# Reshaping a minibinder for organic hydroperoxide resistance protein

A histidine stands just beyond a patch of alanines on one helix of the target, organic hydroperoxide resistance protein from *Amycolatopsis camponoti*. That helix and the neighbouring strands formed the site for an 84-residue minibinder. All structures and binding outcomes here were predicted by computation, and none was measured.

Target sequence: MEGGRLAHGRASGRARSADGTLQLDFRLPAELGGEGGGTTPEQLFAAGYAASFHATLSVLARETGADPAALTVTVTVAVGPDPAGAGSVLRTEIAVAWPGVGDVRRLVERAKTLCPYAKLG

Starting binder: QRFIIQSPEEARLFLRAMEEIRRLVRELRREGGLSLEDKKALVRAAINSYKDLSPEVKARMIESAEFYLEGGISLATILFEPLQ

The two are predicted to dock like this:
Amino acid sequence: MEGGRLAHGRASGRARSADGTLQLDFRLPAELGGEGGGTTPEQLFAAGYAASFHATLSVLARETGADPAALTVTVTVAVGPDPAGAGSVLRTEIAVAWPGVGDVRRLVERAKTLCPYAKLG
Amino acid sequence: QRFIIQSPEEARLFLRAMEEIRRLVRELRREGGLSLEDKKALVRAAINSYKDLSPEVKARMIESAEFYLEGGISLATILFEPLQ
Repeated sequence: MEGGRLAHGRASGRARSADGTLQLDFRLPAELGGEGGGTTPEQLFAAGYAASFHATLSVLARETGADPAALTVTVTVAVGPDPAGAGSVLRTEIAVAWPGVGDVRRLVERAKTLCPYAKLG
Repeated sequence: QRFIIQSPEEARLFLRAMEEIRRLVRELRREGGLSLEDKKALVRAAINSYKDLSPEVKARMIESAEFYLEGGISLATILFEPLQ
């Protein structure tokens, strides 16, 4: 199963919340040999991570008086071969934009220790 | 990996640029006539050509793109912005 297209075993499907506020059509992405046009588990994870990290930073900012209205969080999720062994490695990257905050890096490091998603991996 | 983007405007450009780079990498991975180092050189040149991305953001994009050329797959880049 070369090229990764058929190696993942993913099926298309639909996720729904009981209250109807979330409906997602999951489709195999083009990067994995699919047709695309839907949601991926990695997109959903990245969106949840970005929202959770944003919320954590917003709480910390209230301690310093910073305004979370200008805060954005971007999460990138990638998967690939483990260079040190067999199998795959998942990589996440978090990018924070917060103009007017002088100590953004320190807040980001604190948020890593507090954010539930950051503790998952 | 964590890094700082200088503004929400740069964050939006980063999102678009990452999508453009993903497409370029996908095309380059199909290209059998180029070495891996040549593919990396082309991707670095493309990333460095963005005028409105900071050096820190460009450095992180290069690291990610090289991972993708070596067999990695970028499956999501998601920007969260508060509602106005």

In the starting model, the binder's first strand paired with target I94 and V96, its second strand paired with target V73, V75 and V77, and its third helix lay across the target's sheet. Each mutant was made from the working design, the best so far, and compared with it. Swaps always name binder residues.

## The third helix and the paired strands

The first mutant was E63H+Y68A+A76E. Binder E63 sat near the like charge of target E93, Y68 grazed target T76 and A78, and A76 packed on target E42 and Q43. This variant was predicted to bind far more weakly than the start, and no reliable pose emerged. A glutamate beside target E42 may have been repelled, though the swaps were not tested separately.

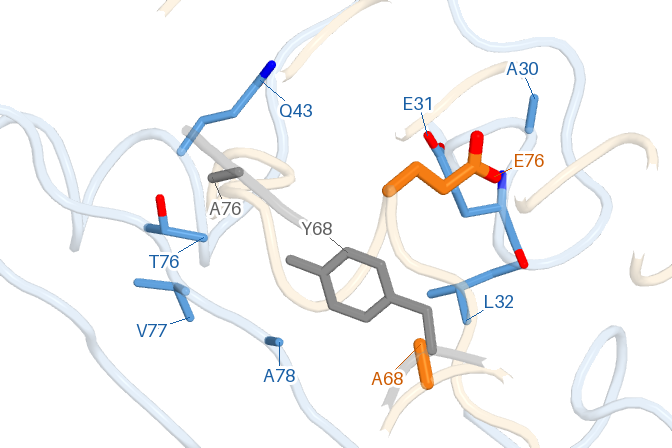
A76E and Y68A are laid onto the starting pose near target E31, Q43 and T76, with old side chains gray, new ones orange and target residues blue. These views use one predicted model apiece and draw its polar contacts as dashes; a bond that most other predictions lack is treated as absent in the text.

F67L changed a third-helix residue that rested on target V79, G80 and R91. For predicted binding, the swap was beneficial, and it entered the working design. Leucine kept only the R91 contact, but binder Y68 gained a hydrogen bond to target E31 and binder R60 packed on target E93. The smaller side chain probably let the helix settle more comfortably.

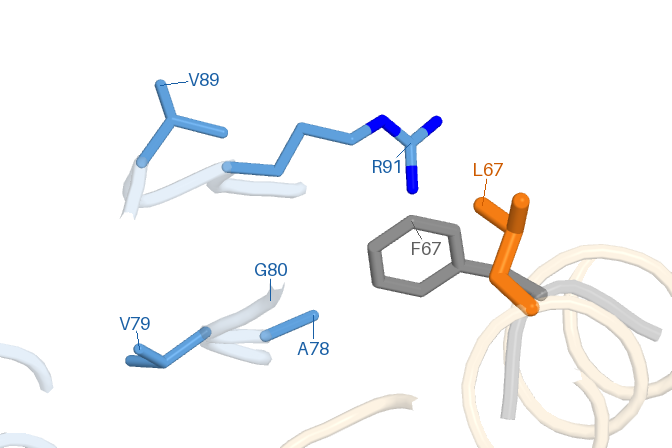
F67L is shown with target V79, G80 and R91.

Next came F3M+E63L+L79I. Binder F3 paired through its backbone with target I94 and V96, E63 lay near target E93, and L79 touched target T72. With these swaps in place, the modelled target was engaged less well than by the working design. M3 moved among target F53, I94, V108 and K112, L63 met target R91, and I79 added target T74. Position 3 lost its backbone pairing, but the contacts did not single out a cause.

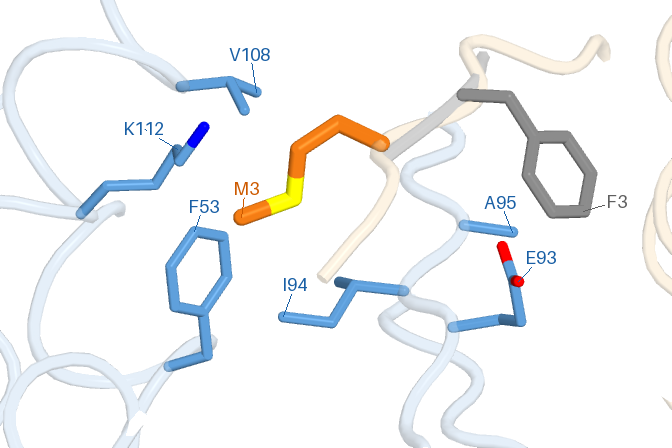
F3M is shown with target F53, I94, V108 and K112.

In I5M+Y68H+T77I, binder I5 had packed on target A95 and A97, while Y68 and T77 had hydrogen-bonded to target E31 and T76, respectively. The prediction flagged a possible loss of affinity. M5 kept its backbone pairing but left A97, and both hydrogen bonds disappeared. Removing hydroxyls that already had partners may have been the cost.

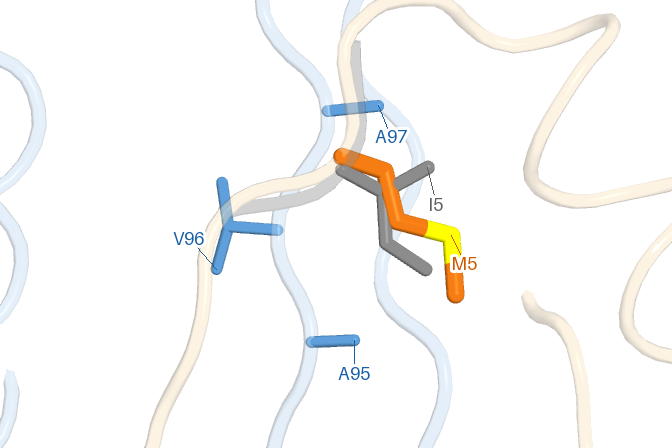
I5M is shown with target A95, V96 and A97.

## The second strand and the target's helix

F80Y+E81R+P82M rewrote the end of the second strand. Binder F80 lay on target A50, A51 and H54, E81 on target T72, and P82 on target A69. The mutant was expected to bind much more weakly than the working design, and it could not be placed with confidence. An added hydroxyl may have suited the alanine patch poorly, or the tail may have needed its rigid proline.

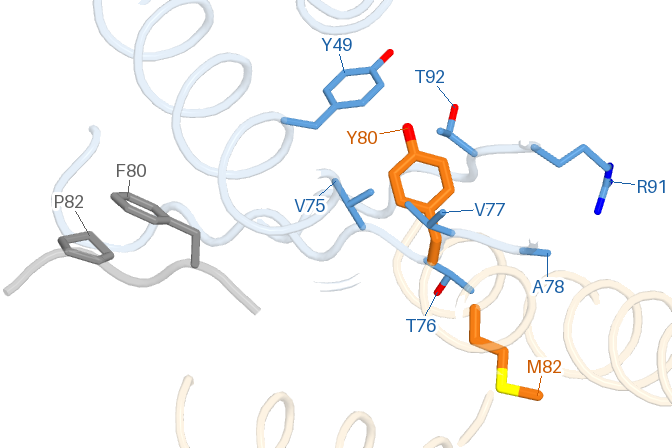
F80Y and P82M are laid onto the earlier pose, with target Y49, V75, T76 and R91 among the residues drawn.

I5T+Y68L+F80A altered the binder's contacts with target A95 and A97, with target E31, and with the alanine patch, respectively. For computed binding, the combination was very harmful, again leaving no trustworthy pose. Alanine could hardly cover the surface that phenylalanine had, although the smaller residue at 5 and the missing hydroxyl at 68 may also have mattered.

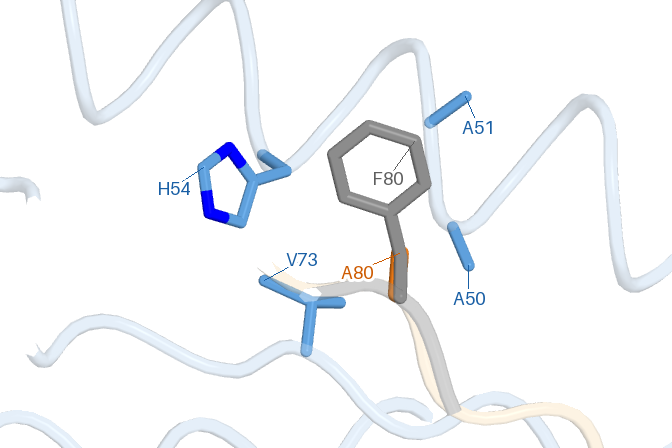
F80A is shown with target A50, A51, H54 and V73.

S7E+G71A+A76G changed two loop residues, which brushed target A97 and P81, respectively, and the alanine against target E42 and Q43. With these swaps, predicted engagement was far poorer, and the pose was uncertain. Glycine at 76 would remove a packing methyl and loosen the strand, while alanine at 71 might have strained its loop.

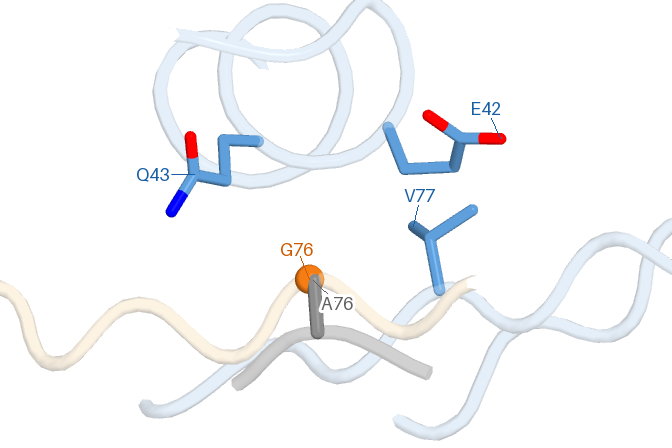
A76G is shown with target E42, Q43 and V77.

## The first strand

R2Q+F3M+I4L came next. Binder R2 packed on target I94, V108 and K112 despite sharing the lysine's charge, F3 paired with target I94 and V96, and I4 touched target V104. The prediction flagged probably no change in affinity, so the working design stayed. Yet the strand slid by one residue: L4 took over the backbone pairing, and M3 entered the pocket formed by target F53, I94, V108 and K112. The new alignment apparently gained about as much as it gave up.

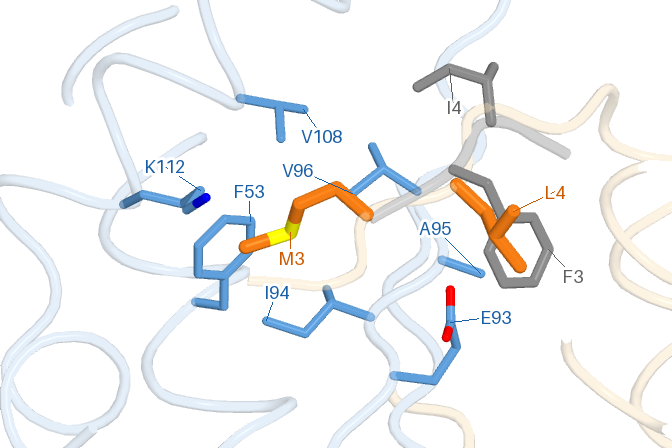
F3M and I4L are shown with target F53, E93, I94, V96 and V108.

I4R+Q6M+S64L replaced the residue on target V104 and two that scarcely reached the target, Q6 near target P99 and S64 near target E93. This variant was predicted to bind far more strongly, and it became the working design. The strand shifted here too. R4 paired with target I94 and V96 and formed a salt bridge with target E93, M6 packed on target A95, and binder F3 now occupied the pocket by target F53. On the helix, L64 covered target T76, A78 and R91. Matched charge and added nonpolar packing plausibly both helped, but no swap could be credited alone.

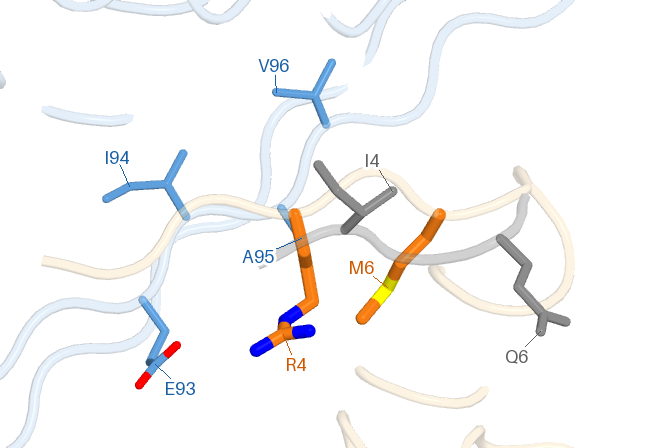
I4R and Q6M are shown with target E93, I94, A95 and V96, the old binder laid onto the new pose.

In F3V+R60K+G72E, binder F3 had filled that pocket, R60 had formed a salt bridge with target E93, and G72 had skimmed the target around V79 to P81. For predicted binding, the set was strongly harmful. K60 kept the salt bridge and E72 made little contact, but V3 no longer reached target F53. Valine may have been too short for the pocket, and the loop may have missed its glycine.

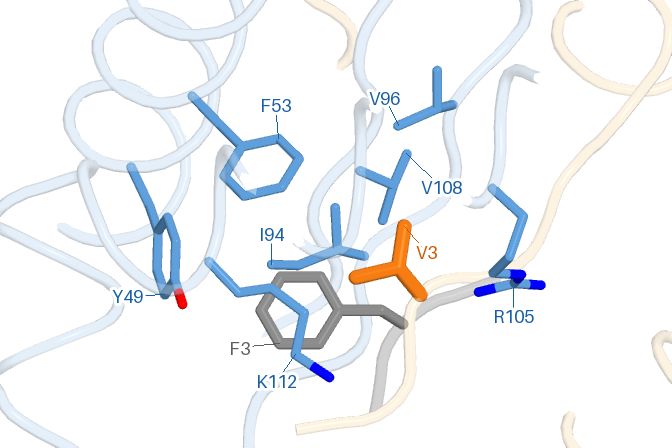
F3V is shown with target F53, I94, R105, V108 and K112.

## The face of the sheet and the alanine patch

L75I changed a second-strand leucine that by then packed only on target A78. With isoleucine in place, the target was engaged less well in the model. I75 added a contact with target T76, but binder L64 lost target A78, I73 lost target L32, and R30 lost target E31. Branching close to the backbone probably disturbed the neighbours, so even an isomer carried a predicted cost.

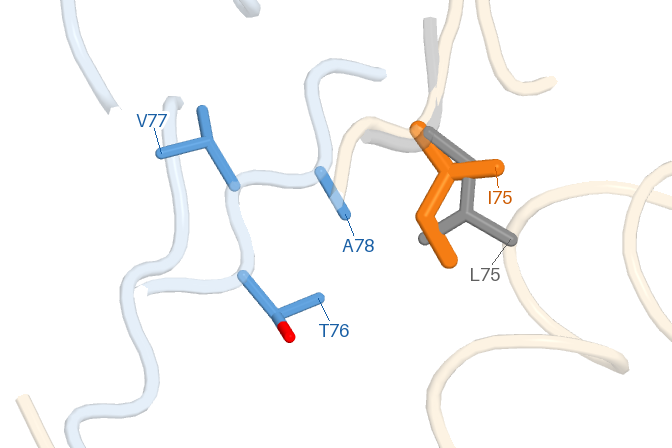
L75I is shown with target T76, V77 and A78.

F3I+L64F+F80W changed three nonpolar contacts: the pocket by target F53, the sheet at target T76, A78 and R91, and the alanine patch. The flag here was a possible drop in predicted affinity. I3 and W80 kept their predecessors' partners, and F64 extended to target T92 and E93. However, binder R2 lost its backbone bond to target T92 and R4 left target A95. The extra bulk may have nudged the first strand.

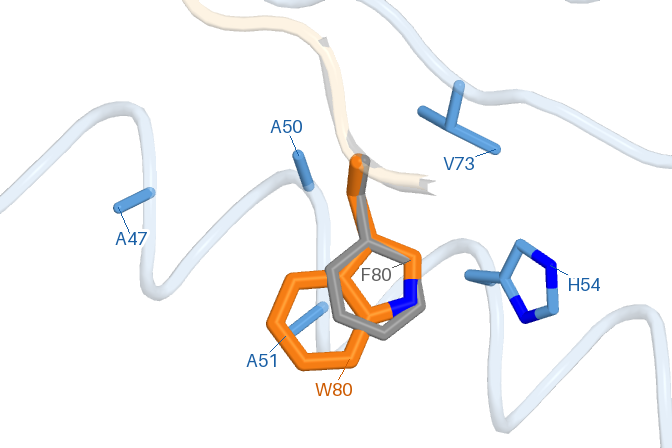
F80W is shown with target A50, A51 and H54.

R60M+L64V+I78Y replaced the arginine on target E93, the leucine on the sheet, and an isoleucine against target Q43, A46 and A47. Much weaker binding was expected of this mutant than of the working design. M60 touched E93 without a salt bridge, V64 reached only target A78, and Y78 lost Q43. Every swap gave something up, so the penalty may have been shared.

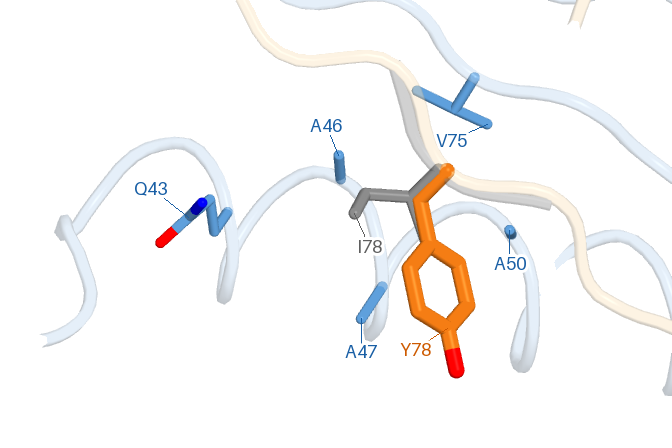
I78Y is shown with target Q43, A46 and A47.

## The loops and their neighbours

R2H changed a binder residue that bonded through its backbone to target T92 and I94 and packed on target E93. For predicted binding, the swap was inconsequential, and it was not kept. Histidine preserved those contacts, suggesting that the position worked mostly through its main chain.

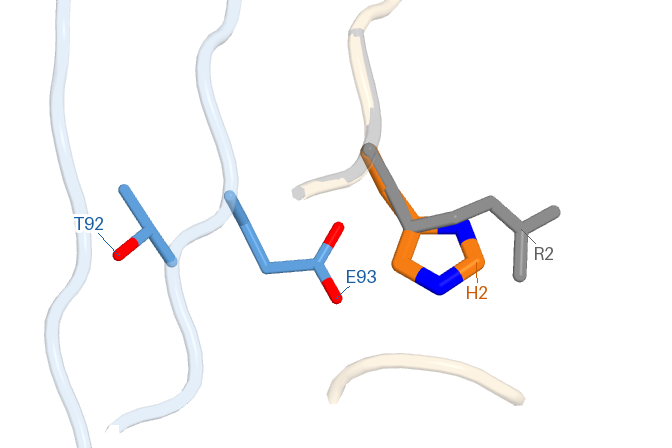
R2H is shown with target T92 and E93.

In R60E+G71R+I73R, binder R60 had bridged to target E93, G71 had brushed target P81, and I73 had packed on target H8, R10, L32 and V79. With these swaps in place, modelled engagement was far worse. R71 gained a hydrogen bond to the backbone of P81, but R73 touched only target V79 and G80. E60 brought a negative charge to E93, and binder R4 lost its salt bridge there as well. Repulsion and reduced loop packing were both likely contributors.

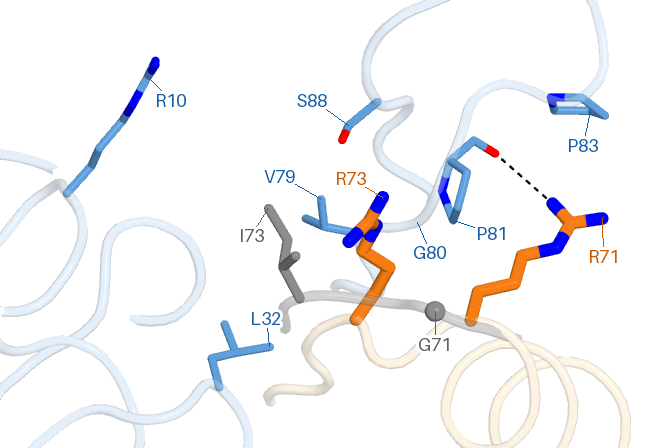
I73R and G71R are shown with target R10, L32, V79, G80 and P81.

F3Y+F14Y+I73P changed the pocket phenylalanine, a first-helix phenylalanine on target T74, and the same loop isoleucine. The prediction flagged a possible affinity gain, and all three swaps were carried forward. Both tyrosines kept their ring packing while adding a hydrogen bond, Y3 to target Y49 and Y14 to target T76. P73 could not donate a backbone bond to target V79, but it still packed on target R10, L32 and V79. The well-placed hydroxyls and a stiffer loop may each have helped.

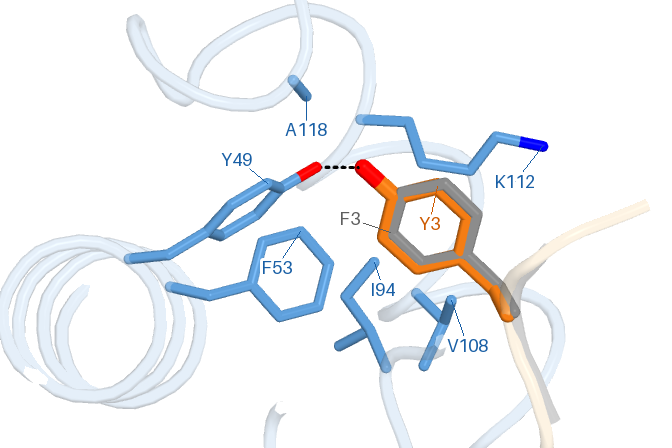
F3Y is shown with target Y49, F53, I94, V108 and K112.

L15A+L75S+A76I involved a binder leucine that grazed target T74, the leucine on target A78, and the alanine on target E42 and Q43. This variant was predicted to bind far more weakly than the working design. The new residues kept the same partners, but binder I78 lost target Q43 and L79 lost target T72. A bulkier residue at 76 may have displaced the strand, and removing the leucines may have weakened the binder's own core.

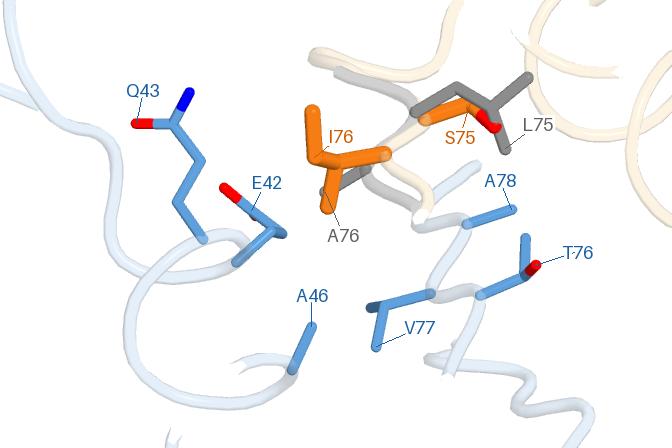
A76I and L75S are shown with target E42, Q43, V77 and A78.

In R60E+Y68R+E70P, binder R60 had held target E93 and the backbone of target T92, Y68 had hydrogen-bonded to target E31, and E70 had barely reached target P81. For computed binding, the combination was severely harmful, and no dependable pose was found. Charge reversal beside E93 was again a suspect, as was a proline that could distort the end of the helix.

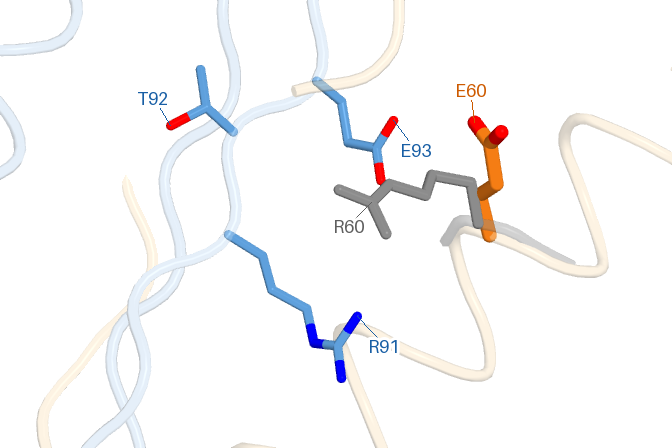
R60E is shown with target R91, T92 and E93.

## What the target wants from a binder

The best design combined F3Y+I4R+Q6M+F14Y+S64L+F67L+I73P. It had a confidently modelled interface and was predicted to bind far better than the start.

Final binder: QRYRIMSPEEARLYLRAMEEIRRLVRELRREGGLSLEDKKALVRAAINSYKDLSPEVKARMIELAELYLEGGPSLATILFEPLQ

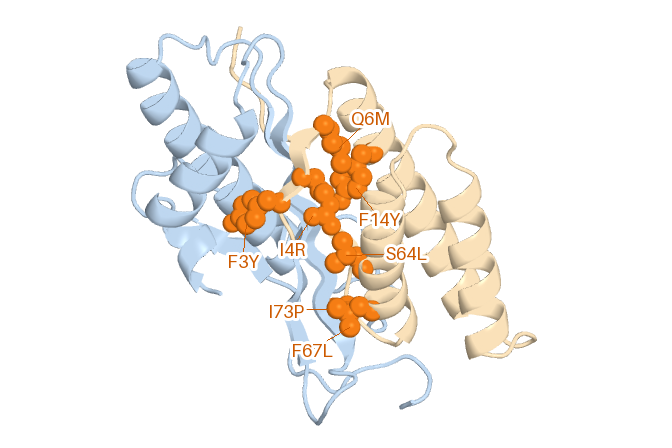
The final complex shows the target in pale blue, the binder in pale orange and the side chains that differ from the start as orange spheres.

The predictions favored a binder that paired with both exposed target strands. On its first strand, they favored tyrosine at 3, filling the pocket by target F53 and bonding to target Y49, arginine at 4 beside target E93, and nonpolar residues at 5 and 6. Position 2 accepted histidine as readily as arginine.

Across the sheet, the preferred set was arginine at 60, leucines at 64 and 67, and tyrosines at 14 and 68 with hydrogen bonds to target T76 and E31. Proline suited the loop at 73. On the second strand, the predictions favored keeping L75, a small A76, the hydroxyl of T77, and I78 and F80 over the target's alanines and H54.

They argued against acidic residues facing target E93 or E42, a short side chain at 3, isoleucine at 75, and changes of size at 76, 78 or 80. Most of these preferences were inferred from swaps made together, and only F67L, L75I and R2H were tested alone.